Side-chain recognition of a DUF7455 domain by a helical minibinder

A surface that mixes hydrophobic side chains with charges of both signs asks a binder to cover the former without stranding the latter away from water or a partner. The DUF7455 domain-containing protein from Cellulomonadaceae offers such a site, spread over strands, a helix and loops.

The target sequence, possibly one domain of the protein, is: MTALTLDTLAPELTRQDRCDRCGAQAFVKATIPTADGMELLFCGHHFRAHELKLVAAGATIQDERHRIDEQAAERV

The starting 90-residue minibinder is: SAAKVDAVIREHERESERIAKGYSPSVADLMRILFKRLLRIIRRIALRQGMSADEIREMYREHAAKIMIVGKYLVKADRAEKRRRAAANQ

Co-folded model of the target and the binder:
């Protein structure tokens, strides 16, 4: 409940968080203040495809793409 | 009641697609994502609270207007990106 106040650290993305474009695991959350804080989720591929436009539209970016390499390494 | 809500949501899915088609392909892709997320949220609220068709339409109208404002910024960004690519090719 209190995590929704957003003046604290945002929770990390999990495997349940899915890219809004393709359904793969999301590693980036873009929050759109001008659309009432609507949250969009992206995999690395689709975030890269839209990054410049999202930033220009004023999105706040929670970027966890560093975790892509960590998860790949853990699959040994 | 879920069937009634879903009928109104489908009505707005069609409207949202008509709006999104008015943008360039890359902007349209983002607009579709925004509208799909909006309608998912509205559906969830409508089912939980028992919203009427008129209440759903009003919520959609209010928030679709905000998405259209985001669309203006996306168009501006897309045009700037295309200008930069054209300059880099010269």
């Amino acid at each position: 409940m209190t995590a929704l106040t957003l003046d604290t650290l945002a929770p990390e993305l999990t495997r349940q968080d899915r890219c809004d474009r393709c359904g793969a695991q999301a590693f980036v959350k873009a929050t759109i203040p001008t659309a009432d804080g609507m949250e969009l989720l992206f995999c690395g591929h689709h975030f890269r495809a839209h990054e410049l436009k999202l930033v220009a539209a004023g999105a706040t970016i929670q970027d966890e793409r560093h975790r892509i390499d960590e998860q790949a390494a853990e699959r040994v | 009641s879920a069937a009634k809500v879903d009928a109104v949501i489908r009505e707005h899915e069609r409207e949202s697609e008509r709006i999104a088609k008015g943008y360039s392909p890359s902007v349209a892709d983002l607009m579709r994502i925004l509208f799909k997320r909006l309608l998912r949220i509205i559906r969830r609220i409508a089912l939980r609270q028992g919203m009427s068709a008129d209440e759903i339409r009003e919520m959609y109208r209010e928030h679709a207007a905000k998405i259209m404002i985001v669309g203006k910024y996306l168009v501006k960004a897309d045009r700037a990106e295309k200008r930069r690519r054209a300059a880099a090719n010269q």

All structures and outcomes here are computed predictions, plausible but untested by experiment.

The binder's second helix lies across target Met38 and Leu40 and pairs charges with target Asp20 and Arg21. Its third helix runs from target Asp36 to target Lys53. Every change is made in the binder, and each design is built on and compared with the baseline, the best design so far.

Design 1. Changing leucine 34 to proline has a strongly negative predicted effect. The leucine rests on target Leu40, whereas the variant has no reliable bound arrangement. Proline lacks a backbone amide hydrogen and probably disrupts the second helix.

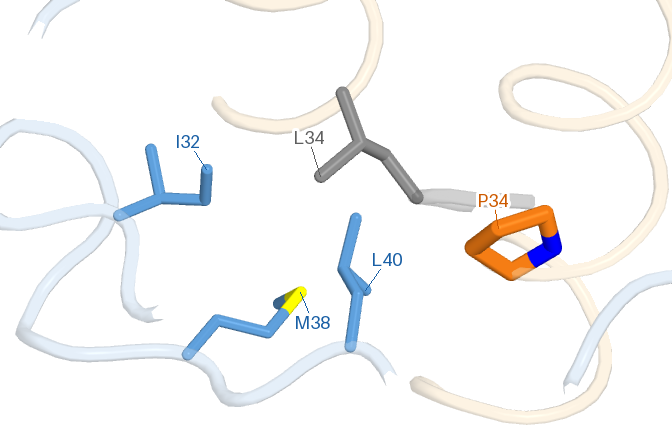
Leucine 34 (gray) to proline (orange), overlaid on the earlier pose, with target Ile32, Met38 and Leu40 (blue). In every panel, a dashed line is a polar contact in that particular model; the description keeps to bonds found in a majority of the models.

Design 2. With aspartate 29 changed to histidine, the design scores far below the baseline. The aspartate forms a salt bridge with target Arg21 and touches target His50. The variant cannot be placed with confidence, plausibly because a mostly neutral histidine cannot replace that charge pair.

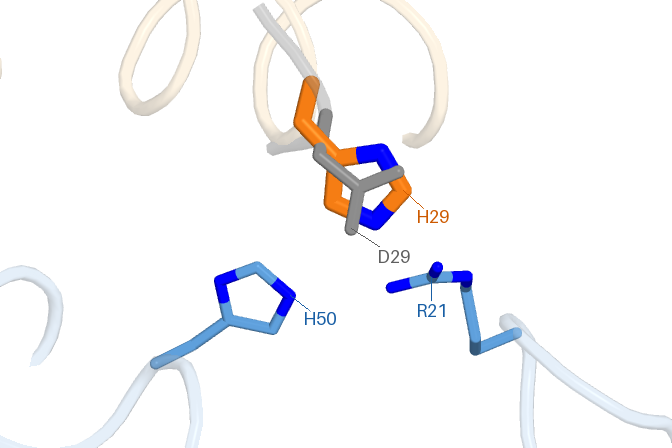
Aspartate 29 to histidine, beside target Arg21 and His50.

Design 3. Leucine 30 to methionine and arginine 37 to proline together score far below the baseline. The leucine meets target His50 and Lys53, while the arginine pairs with target Asp20, lies over Met38 and Leu40, and hydrogen-bonds to the Glu39 backbone. No dependable complex emerges. A proline within the helix is the likelier cause, though neither change is isolated.

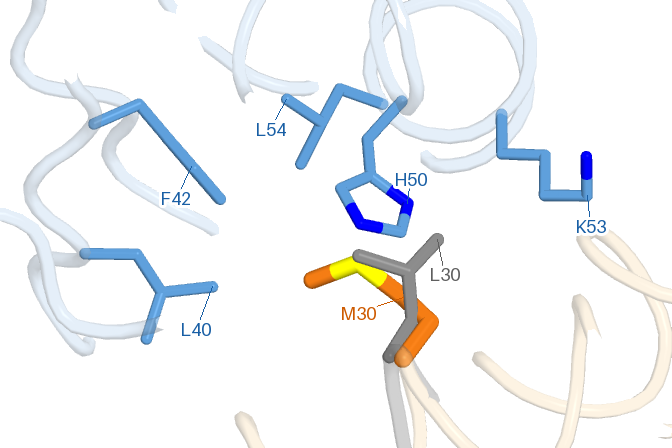
Leucine 30 to methionine, near target His50, Lys53 and Leu54.

Design 4. For isoleucine 33 to tyrosine with tyrosine 73 to valine, the predicted effect is strongly negative. The isoleucine fits against target Asp20, Arg21 and Leu40, and the original tyrosine against target Ala57. The variant's placement is uncertain, so crowding at 33 and lost reach at 73 both remain possible explanations.

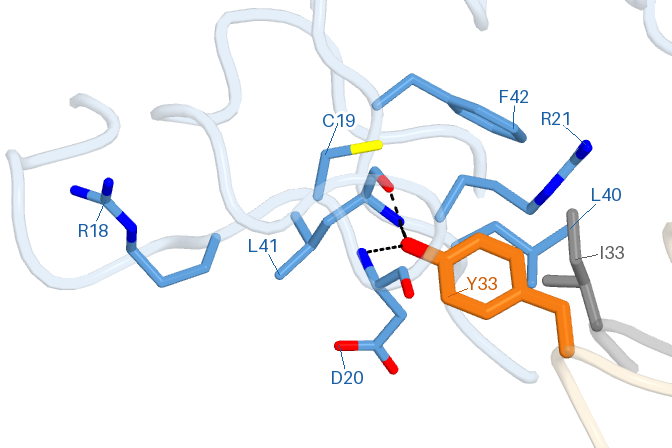
Isoleucine 33 to tyrosine, among target Asp20, Arg21, Leu40 and Phe42.

Design 5. Changing serine 26 to alanine puts the design far below the baseline. Either residue only grazes target His50 and Lys53, although binder Val27 loses its contact with that lysine. The hydroxyl may matter, but these contacts do not explain so large a drop.

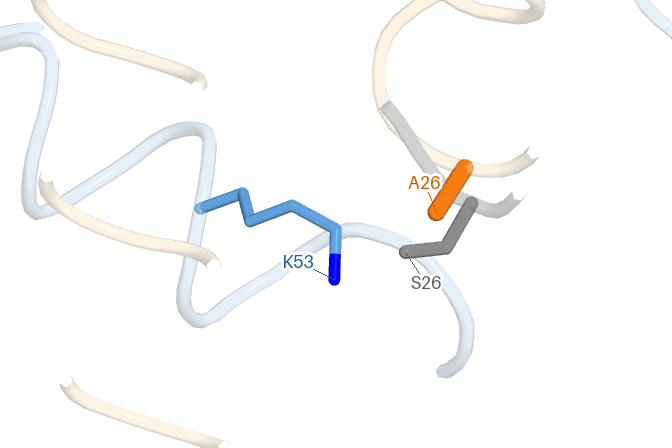
Serine 26 to alanine, beside target Lys53.

Design 6. Aspartate 29 to histidine, now with aspartate 78 to glutamate, has a strongly negative predicted effect. The aspartates pair with target Arg21 and Lys53 respectively, and the variant finds no convincing fit. Since the histidine is damaging alone, little can be inferred about the glutamate.

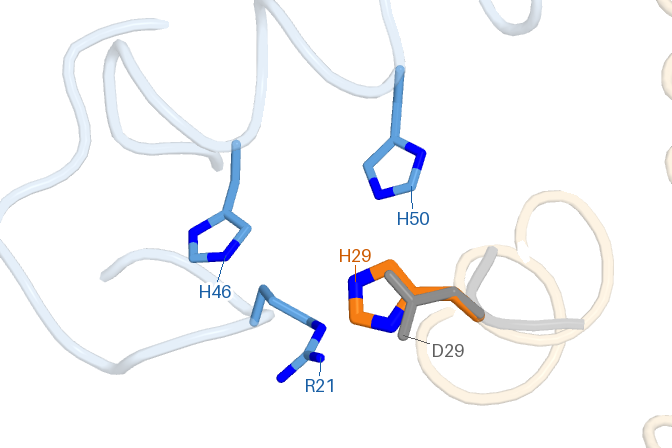
Aspartate 29 to histidine, overlaid on the earlier pose, with target Arg21, His46 and His50.

Design 7. Leucine 74 to tyrosine scores below the baseline. The ring keeps the leucine's contacts with target Lys53 and Ala57 and adds target Leu54. Extra contact brings no reward, perhaps because bulk here hinders the seating of the third helix.

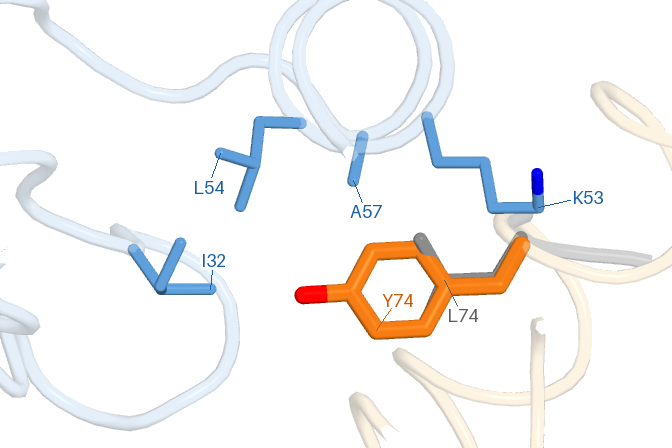
Leucine 74 to tyrosine, near target Lys53, Leu54 and Ala57.

Design 8. Leucine 30 to phenylalanine with leucine 34 to isoleucine scores above the baseline, and both changes carry forward. The phenylalanine retains target His50 and Lys53 and reaches Leu54, while residue 34 trades target Leu40 for Met38. Binder Ile33 gains target His50, although binder Val27, Val70 and Tyr73 lose contacts. The hydrophobic center probably fits better, but neither change can be credited alone.

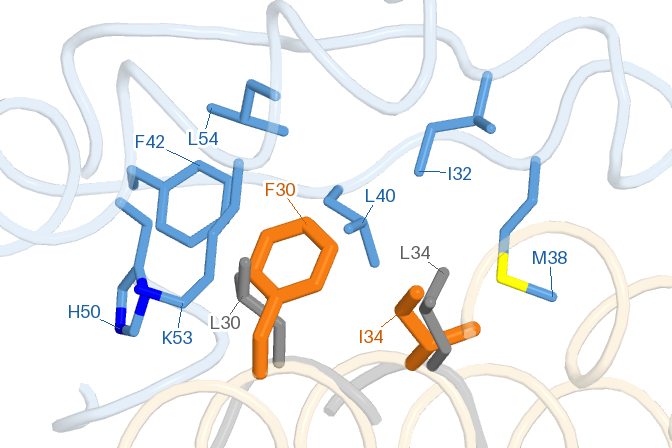
Leucine 30 to phenylalanine and leucine 34 to isoleucine, with target Met38, Leu40, His50 and Leu54.

Design 9. The predicted effect of isoleucine 33 to tyrosine with tyrosine 73 to phenylalanine is strongly negative. The new tyrosine keeps the isoleucine's contacts with target Arg21, Phe42 and His50 and adds hydrogen bonds to the target backbone at Asp20, Arg21 and Leu41. The phenylalanine settles against target Ala56. These apparent gains leave the outcome unexplained.

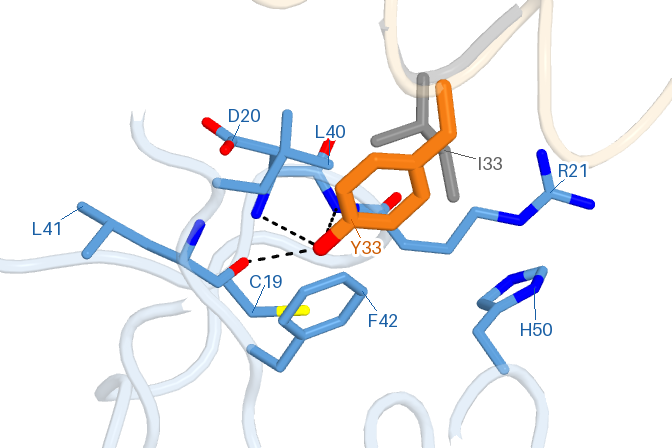
Isoleucine 33 to tyrosine, among target Asp20, Arg21, Leu41 and Phe42.

Design 10. Changing alanine 77 to valine has a negative predicted effect. The alanine brushes target Ala56, and the valine makes no lasting target contact. Its branched side chain suits a helix less well, which may outweigh the packing gained by binder Ile34 and Tyr73.

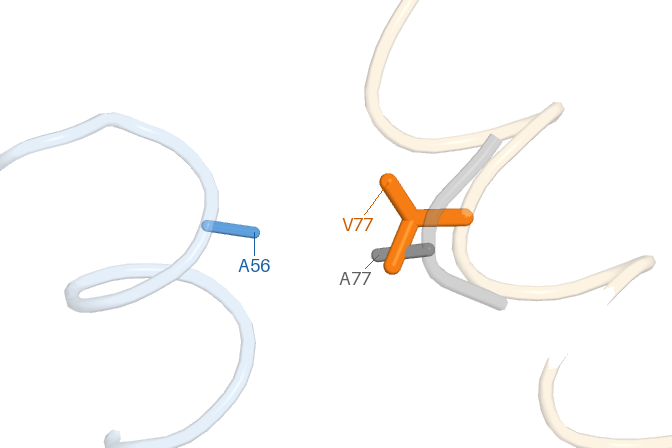
Alanine 77 to valine, beside target Ala56.

Design 11. Isoleucine 33 to glutamate with lysine 36 to arginine falls far below the baseline. The isoleucine lies against target Arg21, Phe42 and His50, while the lysine hardly reaches target Asp20. The variant has no trustworthy placement, possibly because it brings a carboxylate into a partly hydrophobic spot near that aspartate.

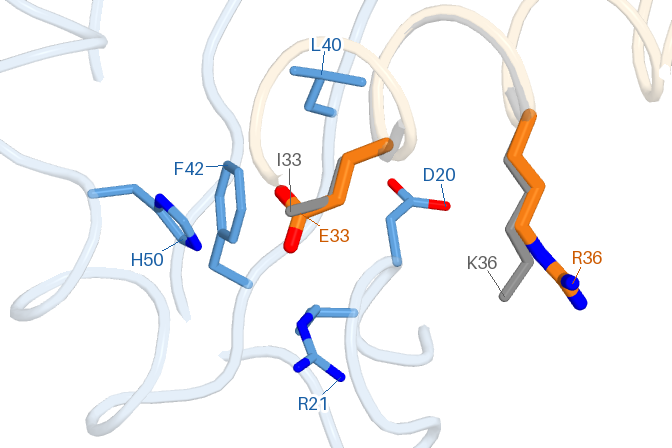
Isoleucine 33 to glutamate and lysine 36 to arginine, overlaid on the earlier pose, with target Asp20, Arg21 and Phe42.

Design 12. Arginine 37 to lysine has a positive predicted effect and joins the baseline. Lysine preserves the salt bridge to target Asp20, the packing against target Met38 and Leu40, and the hydrogen bond to the target Glu39 backbone. Its compact charged tip may fit more easily, but the unchanged contacts cannot show why it is favored.

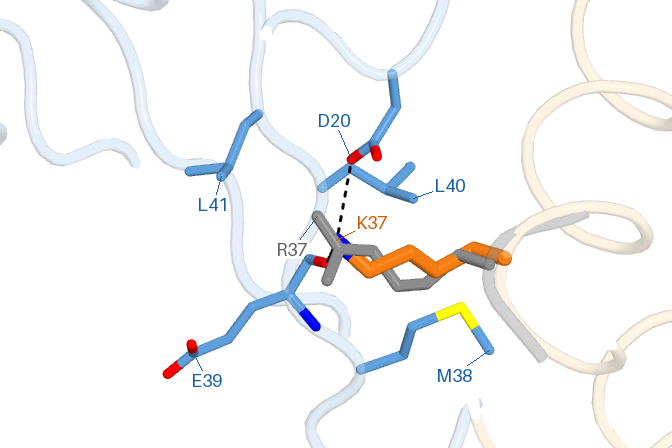
Arginine 37 to lysine, with target Asp20, Met38, Glu39 and Leu40.

Design 13. With lysine 37 changed to glycine, the design scores below the baseline. The salt bridge and hydrogen bond vanish, and the packing nearly does. The binder shifts, bringing its Arg40 to target Glu39 and Leu41, which apparently does not make up for the missing side chain.

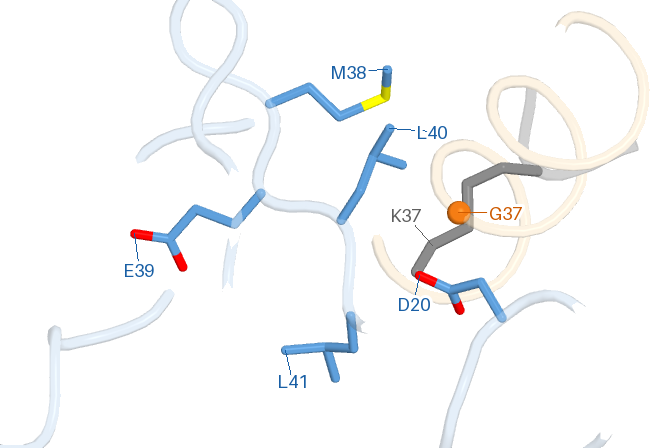
Lysine 37 to glycine, with target Asp20, Met38, Glu39 and Leu40.

Design 14. Phenylalanine 30 to glutamate with lysine 66 to isoleucine scores far below the baseline. One change removes the ring from target His50, Lys53 and Leu54, and the other removes the charge that pairs with target Asp36. Either loss could explain why no reliable complex is predicted.

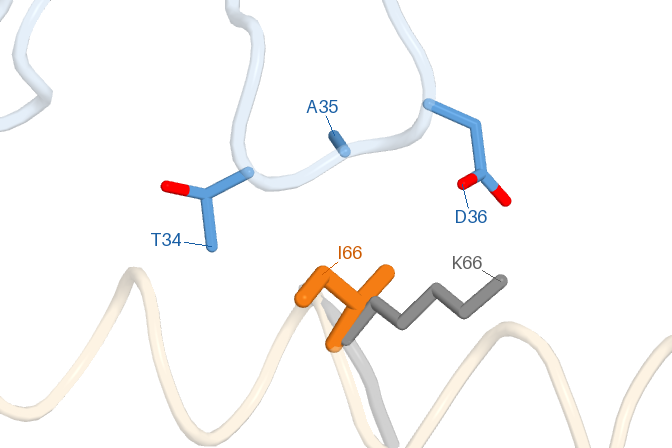
Lysine 66 to isoleucine, overlaid on the earlier pose, with target Thr34, Ala35 and Asp36.

Design 15. For leucine 74 to alanine, the predicted effect is positive, and the change is kept. Alanine still touches target Lys53. Binder Tyr73 gains target Ala56 and Ala57, and binder Asp29 gains target His50, while binder Ile69 and Val70 leave target Thr34. Taken with the tyrosine result at 74, this suggests that a small residue lets the neighbors settle against the target helix.

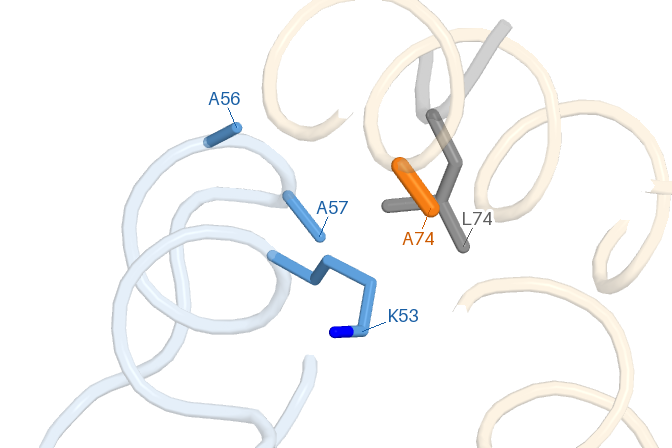
Leucine 74 to alanine, near target Lys53, Ala56 and Ala57.

Design 16. Alanine 77 to leucine with glutamate 81 to glutamine scores below the baseline. Residue 77 keeps target Lys53 and adds Leu52, which residue 81 touches before and after. Farther away, packing rearranges, and target Asp36 loses its hydrogen bond with binder His63 and its packing with binder Lys66. Added bulk may displace the helix, though the lost charge could also contribute.

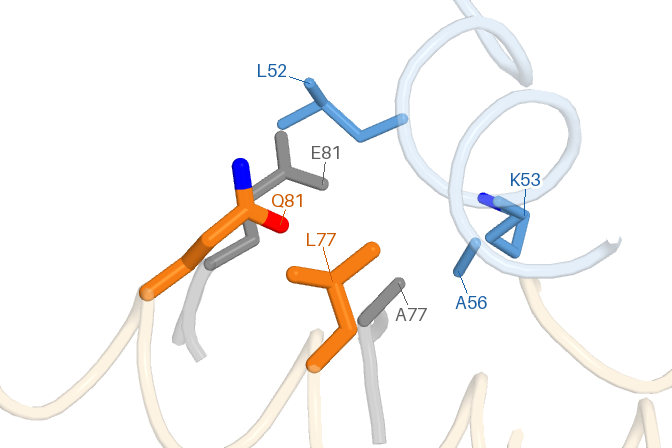
Alanine 77 to leucine and glutamate 81 to glutamine, with target Leu52, Lys53 and Ala56.

Design 17. Changing tyrosine 73 to methionine has an essentially neutral predicted effect, and the tyrosine stays. Methionine holds target Ala57 but gives up Ala56, while binder Ile69 and Val70 regain target Thr34. The exchanges appear to balance.

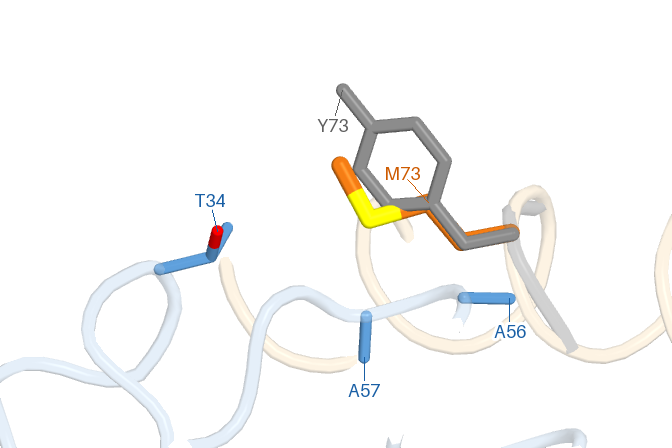
Tyrosine 73 to methionine, near target Thr34, Ala56 and Ala57.

The best overall is design 15, which carries Phe30, Ile34, Lys37 and Ala74. It scores far above the start, and its interface is predicted with confidence.

Its sequence is: SAAKVDAVIREHERESERIAKGYSPSVADFMRIIFKKLLRIIRRIALRQGMSADEIREMYREHAAKIMIVGKYAVKADRAEKRRRAAANQ

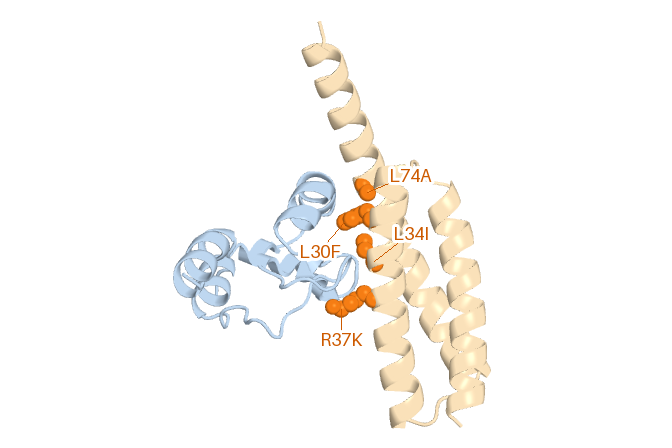
The final complex, with the target pale blue, the binder pale orange and side chains that differ from the start as orange spheres.

The predictions favor a second helix with a hydrophobic center and charged flanks. Binder Phe30 and Ile34, favored as a pair, cover target His50, Lys53, Leu54, Met38 and Leu40, and binder Ile33 meets target Arg21 and Phe42. Around them, the preferred residues are aspartate at 29 for target Arg21, lysine at 37 for target Asp20 and the Glu39 backbone, and serine at 26, which hydrogen-bonds to target Lys53 in the final model.

On the third helix, the predictions favor alanine at 74 and 77 and accept tyrosine or methionine at 73. Binder His63 and Lys66 supply polar partners for target Asp36, though neither is varied alone. The models disfavor proline in the second helix, histidine at 29, glycine at 37 and bulk at 74 or 77. On the weaker evidence of paired changes, they also disfavor tyrosine at 33 and glutamate at 30 or 33.